Designing a minibinder against kynureninase

How does a small protein hold on to a helical surface where aromatic rings and aliphatic side chains lie among charged groups? Covering the nonpolar parts can be favorable, but every charge stripped of water needs compensation. That was the problem posed to a 78-residue minibinder by this site on kynureninase from unclassified Anaerolineae. All structures and outcomes here were model predictions, and none was tested by experiment.

The target sequence, possibly one domain of the enzyme: MQTFSPSRSFALNAALDPLLDAGLERMRRKSILLTDYLTYLTDTILVPLGFELGSPRDFERRGSHVSLRHPDAYCVIRALVDEMNVIPDFREPDNIRFGLAPLYTTFAEVWDTVDRIRTVIVEKRHEKYSRERLAVT

The starting binder: MRTYEDGDDLVIELDVGGEVQTFRVSEPELFEAVDGPPVFAKAAELDARLRARSDVSEARRRAYVRDFLQTVLEVMLQ

A model of the two together, with the target as the first chain:
């Protein structure tokens, strides 16, 4: 019987490949959960504020990014960058794109990002920005 | 908020204005979802119950839903 000397040594060596497989599967699982979470928060918090989901909902058809559309996307991004320390990509004409890196991104960070977007809209912080109007005011 | 296991279920209790709201998430709901995890349907149910209450502000409602989802999502990741 091999309780913990030879059995643990053999199991440790044999477990390296399963541990790598488990780590990759966990990161894939986390990536799916992160994007599902952001999609849920978009549907429940941001869509009522005028946003649309701009990427596929099916995890088999979506990448590691989630896109939002909003008619004021440029001004929303200006407020996010300047006031909220959130730096998404802007894609013309109306797209705000977020990358979700499973190694670094937490569920709390997804919430905080959505809450900062909500804050920008509810507090109208985006309204002081304009591609043209900042030059006038 | 309290969380514990009762058999194979994850039980989540939220004290909302002195009334405990209880949710059960079964092992299949945590790990066997086919199209979108069933936990988001439970989060929507929680959200709807809190919207119906006059003693819960929008900010508190969002915090309860956040705490519920982040607790369950962390368990699902394990």
């Amino acid at each position: 019987m091999q309780t913990f000397s030879p059995s643990r040594s053999f199991a440790l060596n044999a477990a390296l490949d399963p541990l790598l497989d488990a780590g990759l599967e966990r990161m894939r699982r986390k990536s799916i959960l992160l994007t599902d979470y952001l999609t849920y928060l978009t549907d429940t918090i941001l869509v009522p504020l005028g946003f649309e989901l701009g990427s596929p909902r099916d995890f088999e058809r979506r990448g590691s990014h989630v896109s939002l559309r909003h008619p004021d996307a440029y001004c929303v991004i200006r407020a996010l960058v300047d006031e909220m320390n959130v730096i998404p990509d802007f894609r013309e004409p109306d797209n705000i794109r977020f990358g979700l890196a499973p190694l670094y991104t937490t569920f709390a960070e997804v919430w905080d990002t959505v809450d900062r977007i909500r804050t920008v809209i509810v507090e109208k912080r985006h309204e002081k920005y304009s591609r043209e109007r900042l030059a006038v005011t | 908020m309290r969380t514990y296991e009762d058999g194979d279920d994850l039980v989540i209790e939220l004290d909302v204005g002195g009334e405990v709201q209880t949710f059960r998430v079964s092992e299949p709901e945590l790990f066997e979802a086919v199209d979108g995890p069933p936990v988001f349907a439970k989060a929507a149910e929680l959200d709807a119950r809190l919207r119906a209450r006059s003693d819960v502000s929008e900010a508190r409602r969002r915090a309860y839903v956040r705490d519920f989802l982040q607790t369950v999502l962390e368990v699902m990741l394990q």

Each trial made one replacement in the best binder so far, which we will call the baseline.

1. Benchmarked against the baseline, the Gln70→Tyr variant ranked lower for predicted binding. In the binder's third helix, glutamine had hydrogen-bonded to target Tyr37 and the backbone of target Ala108. Tyrosine still lay against target Phe107 and Ala108, but made neither bond, and the binder shifted. The larger ring probably fitted poorly, and glutamine stayed.

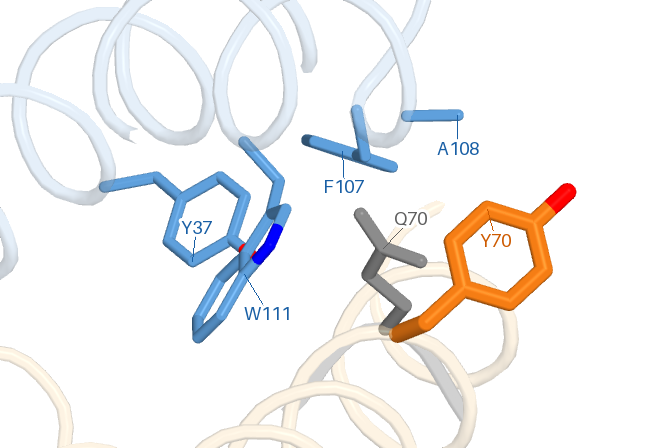
Gln70→Tyr, with the old side chain in gray, the new one in orange, and target Tyr37, Phe107, Ala108 and Trp111 in blue. Only one of the repeated predictions is pictured each time, with dashes for its possible hydrogen bonds; the text counts only contacts that most of the models share.

2. Carrying Ala44→Ile, the binder was predicted to bind far worse than the baseline. This second-helix alanine had only grazed target Tyr40, and the variant could not be placed reliably on the target. A branched side chain may have needed more room than was available.

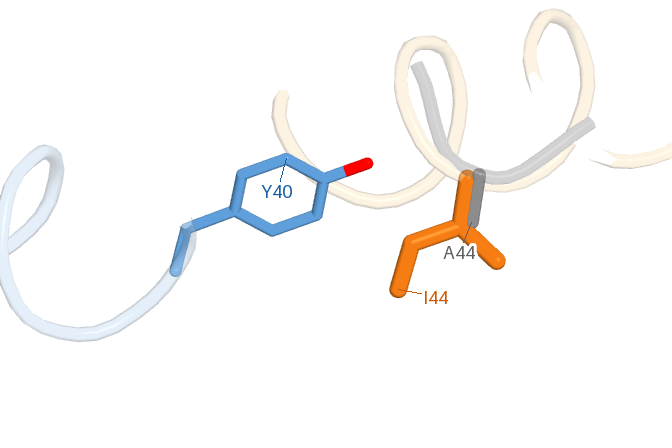
Ala44→Ile beside target Tyr40, with the variant overlaid on the earlier pose.

3. With Arg62→Leu in place, the binder was expected to bind about as well as before. The third-helix arginine had touched target Trp111 and Arg118, bringing two positive charges together. Leucine removed that pairing and met target Ile45 and Trp111, while binder Gln70 lost its bond to target Ala108. These effects may have cancelled, and the baseline was kept.

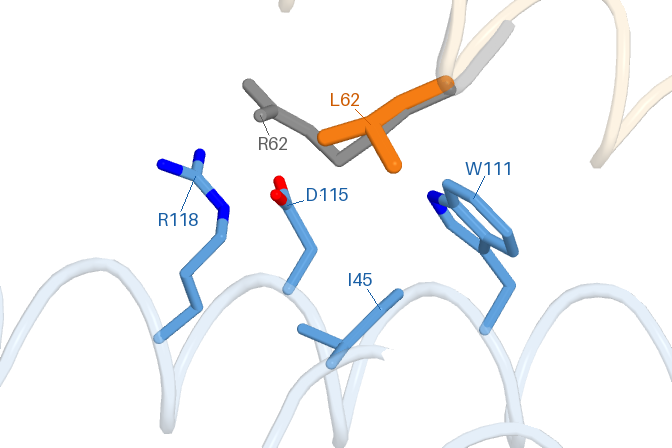
Arg62→Leu with target Ile45, Trp111, Asp115 and Arg118.

4. In comparison to the baseline, the binder carrying Leu77→Lys showed a large loss of predicted affinity. Near the end of the third helix, leucine had rested against target Arg26 and Lys30, whose long side chains offer nonpolar surface. The variant had no dependable bound arrangement, perhaps because it brought a positive charge toward two others.

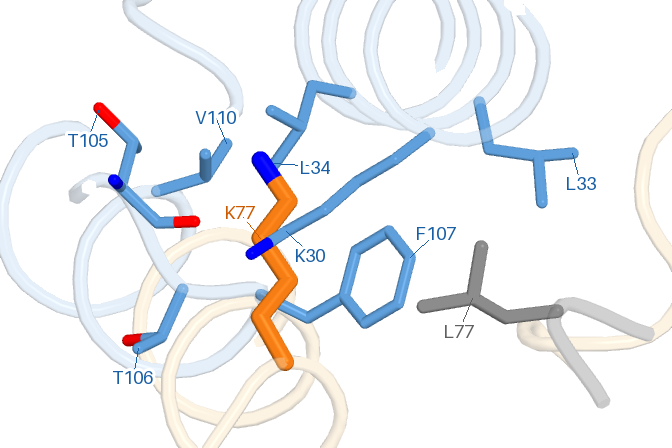
Leu77→Lys overlaid on the earlier pose, with target residues including Lys30, Leu33, Leu34 and Phe107.

5. Once Phe40→Met was made, the binder was modelled as binding much more loosely. From the second helix, phenylalanine had contacted target Asp36, Tyr37 and Tyr40, whereas the variant's placement was uncertain. Methionine is also hydrophobic, so the result suggested that a flat, rigid ring mattered beside those tyrosines.

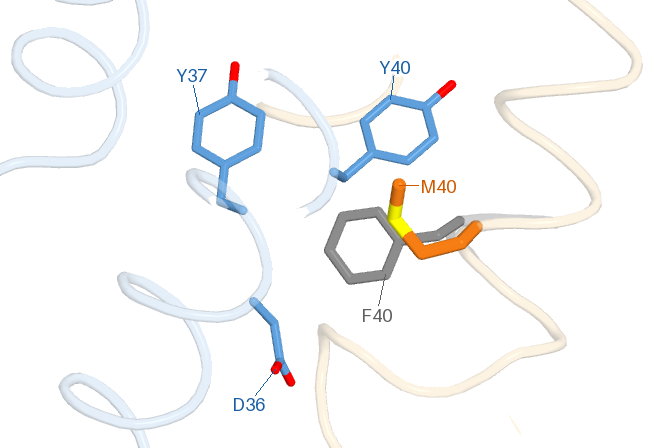
Phe40→Met overlaid on the earlier pose, with target Asp36, Tyr37 and Tyr40.

6. Set against the baseline, the Met76→Asp variant ranked far lower for predicted binding. The third-helix methionine had leaned on target Leu33, and with aspartate no convincing complex emerged. A short, charged side chain was probably a costly partner for that leucine.

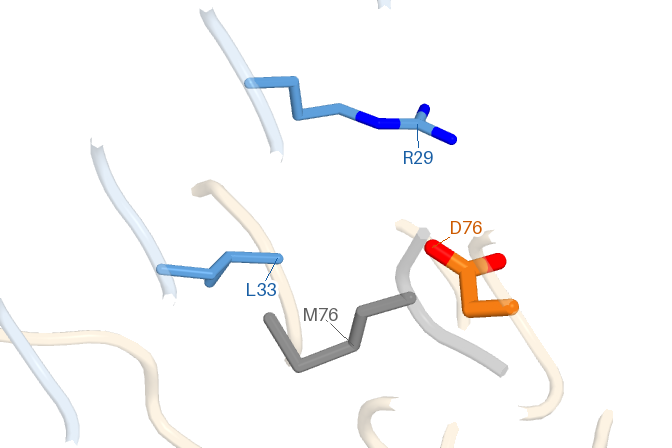
Met76→Asp with target Arg29 and Leu33.

7. Carrying Phe31→Met, the binder was predicted to bind far worse. This first-helix phenylalanine had merely brushed target Arg29, and methionine made no consistent contact. Elsewhere, binder Arg62 parted from target Arg118, and binder Gln70 lost its bond to target Ala108. The contacts did not explain so large an effect, though the ring may have supported the binder's own fold.

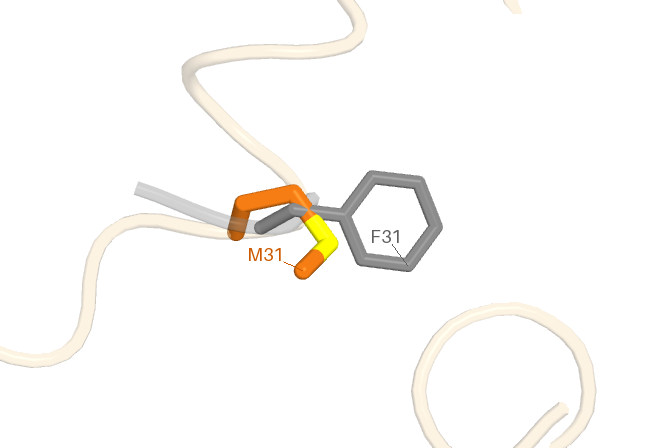
Phe31→Met, with the old binder overlaid on the new pose and no target residue near enough to draw.

8. With Arg66→Tyr in place, the binder was expected to bind much more weakly. The third-helix arginine had lain against target Trp111, a ring that can suit both its hydrocarbon chain and its charge. The variant could not be positioned with confidence, which suggested that a stiff aromatic side chain was a poor substitute.

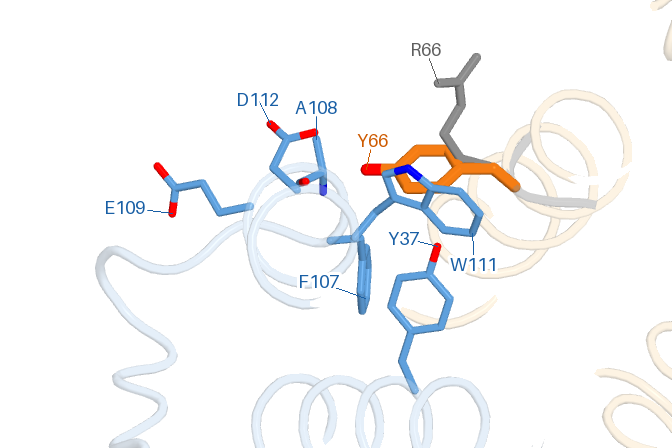
Arg66→Tyr overlaid on the earlier pose, with target residues including Tyr37, Phe107, Trp111 and Asp112.

9. Compared with the baseline, the binder carrying Phe40→Asp showed a large loss of computed affinity. As with methionine, no reliable complex was found. Removing the ring from target Tyr37 and Tyr40 was the likely shared cause, possibly compounded here by repulsion from target Asp36.

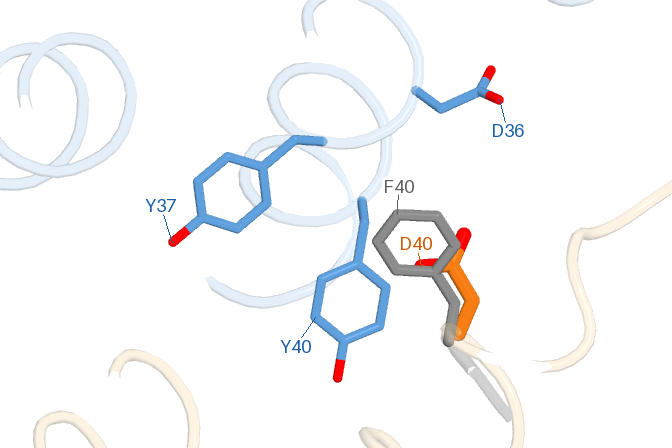
Phe40→Asp overlaid on the earlier pose, with target Asp36, Tyr37 and Tyr40.

10. Once Val34→Glu was made, the binder was predicted to bind more tightly. This loop valine had no lasting target contact, but glutamate formed a salt bridge with target Arg28. Backbone hydrogen bonds also appeared from binder Ala33 to target Arg29 and from binder Gly36 to target Asp36. Together these apparently outweighed binder Asp35 approaching the like-charged target Asp36, and binder Gln70 losing its bond to target Ala108. This variant became the baseline.

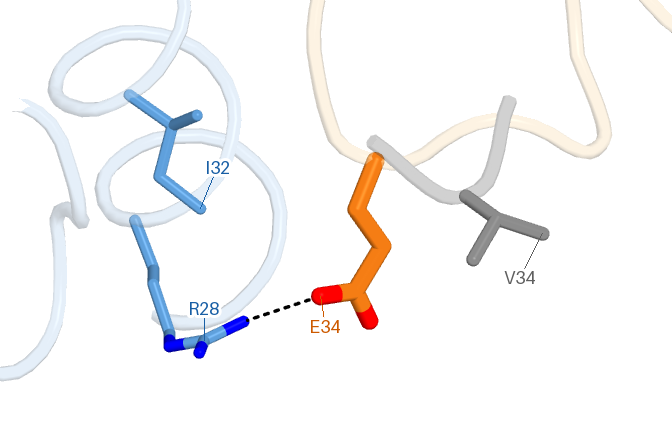
Val34→Glu with target Arg28 and Ile32, the old binder overlaid on the new pose.

11. Benchmarked against the new baseline, the Ala43→Arg variant ranked far lower for predicted binding. In the second helix, arginine pressed on target Tyr40, which alanine had scarcely reached, but the binder moved. Despite new contacts elsewhere, binder Leu30 and Ala33 lost their backbone bonds to target Arg29, and the salt bridge from binder Glu34 broke. The added bulk may have levered that region away.

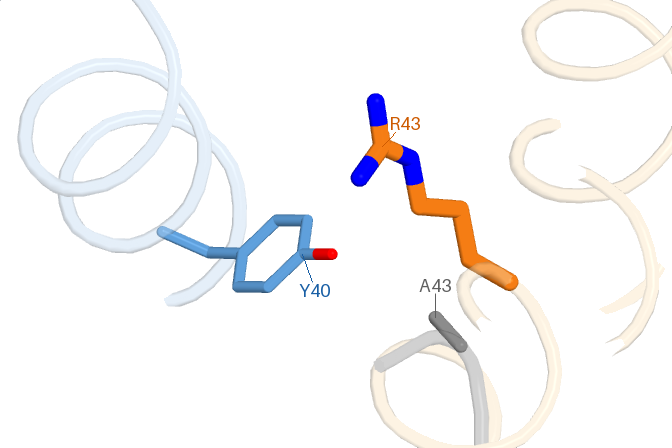
Ala43→Arg beside target Tyr40.

12. Carrying Gln70→Trp, the binder was predicted to bind far worse than the baseline. Tryptophan kept the hydrogen bond to target Tyr37 and the contacts with target Phe107 and Ala108, and even reached target Trp111. The contacts therefore did not account for the loss. Taken with the tyrosine result, it suggested that large rings were unwelcome here.

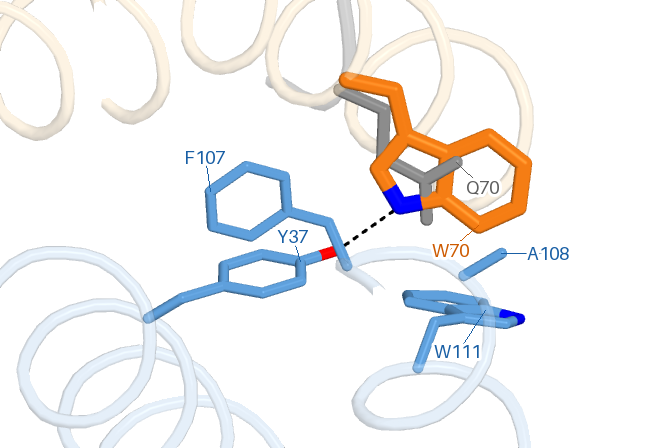
Gln70→Trp with target Tyr37, Phe107, Ala108 and Trp111.

13. With Arg66→Ala in place, the binder was expected to bind worse. Alanine still touched target Trp111, but the binder's loop lost its links from Ala33 to target Arg29 and from Glu34 to target Arg28. Since tyrosine had also fared poorly, arginine's combination of reach, flexibility and charge seemed useful.

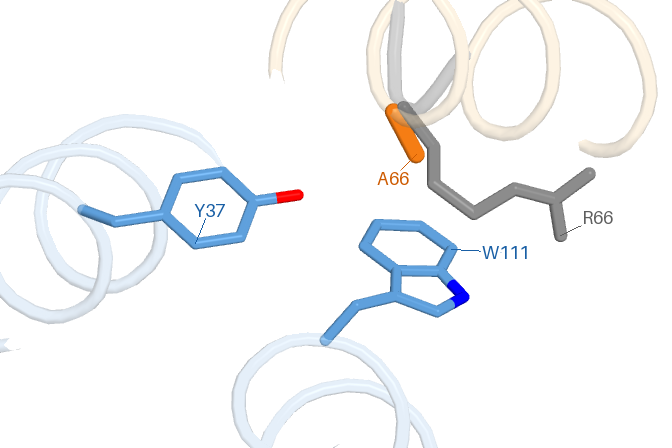
Arg66→Ala with target Tyr37 and Trp111.

14. In comparison to the baseline, the binder carrying Ala33→Ser showed a loss of predicted affinity. This loop position gave up its backbone bond to target Arg29, as did binder Leu30, although binder Leu77 gained one. The salt bridge from binder Glu34 also vanished. Serine's hydroxyl may have favored another loop shape, and alanine was retained.

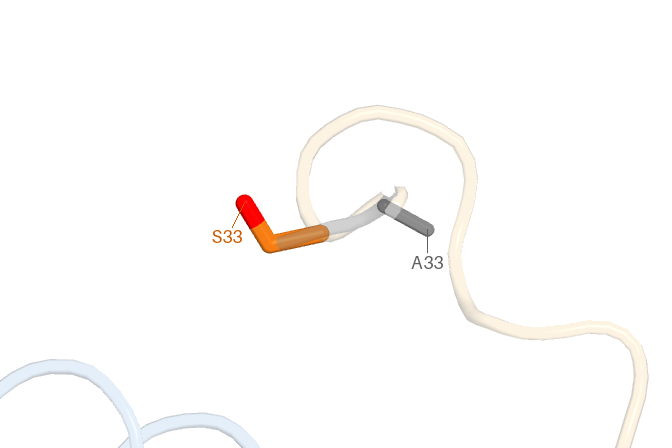
Ala33→Ser, with no target residue near enough to draw.

15. Once Pro37→Gly was made, the binder was modelled as binding more tightly. Neither residue, near the start of the second helix, made steady contact with the target. However, binder Glu34 and Asp35 now settled against target Phe59, while the salt bridge to target Arg28 was lost. Glycine's backbone freedom may have let the adjoining loop find a better fit. The replacement was carried into the baseline.

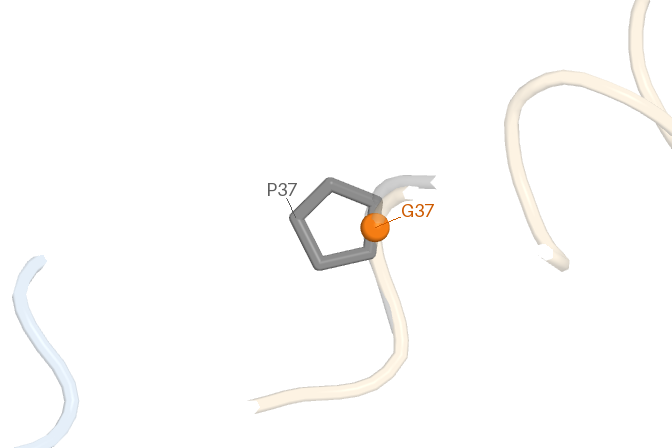
Pro37→Gly, with no target residue near enough to draw.

16. Set against that baseline, the Leu69→Ile variant ranked about equally for predicted binding. Both side chains reached from the third helix to target Tyr37 and Tyr40, so either branching pattern seemed to cover the rings adequately. Leucine stayed.

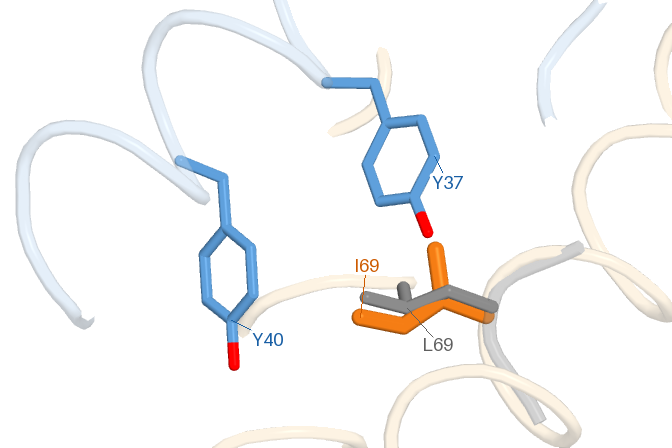
Leu69→Ile with target Tyr37 and Tyr40.

The best design overall combined Val34→Glu and Pro37→Gly. It ranked far above the starting binder for predicted binding, and its interface was modelled with confidence.

Its sequence: MRTYEDGDDLVIELDVGGEVQTFRVSEPELFEAEDGGPVFAKAAELDARLRARSDVSEARRRAYVRDFLQTVLEVMLQ

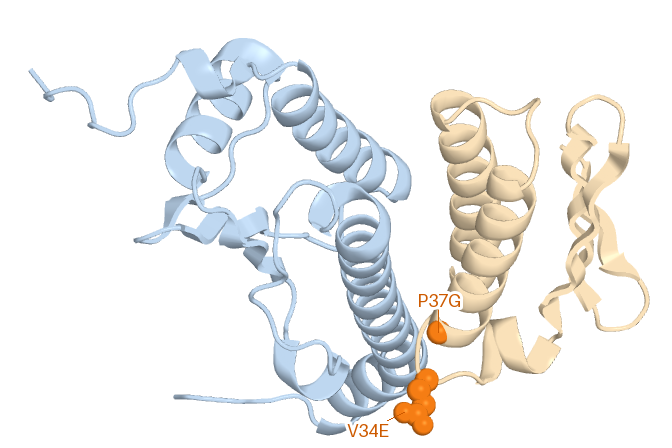
The final complex, with the target in pale blue, the binder in pale orange, and the replacements Val34→Glu and Pro37→Gly as orange spheres.

So what did this target want? The predictions favored a nonpolar center on the binder: aromatic Phe40 and either leucine or isoleucine at position 69 against target Tyr37 and Tyr40, with Met76, Leu77 and the unvaried Leu73 around target Leu33. Alongside these, they favored binder Gln70 hydrogen-bonding to target Tyr37 and binder Arg66 against target Trp111, while binder position 62 accepted arginine or leucine.

In and around the binder's loop, the predictions preferred Phe31, Ala33, Glu34 and Gly37. That combination brought the loop against target Phe59, flanked by backbone bonds to target Arg29 and Asp36, and did not need the salt bridge to persist. The things to avoid in the binder were large rings at 66 and 70, added bulk at 43 and 44, aspartate at 76, lysine at 77, and the loss of phenylalanine at 31 or 40.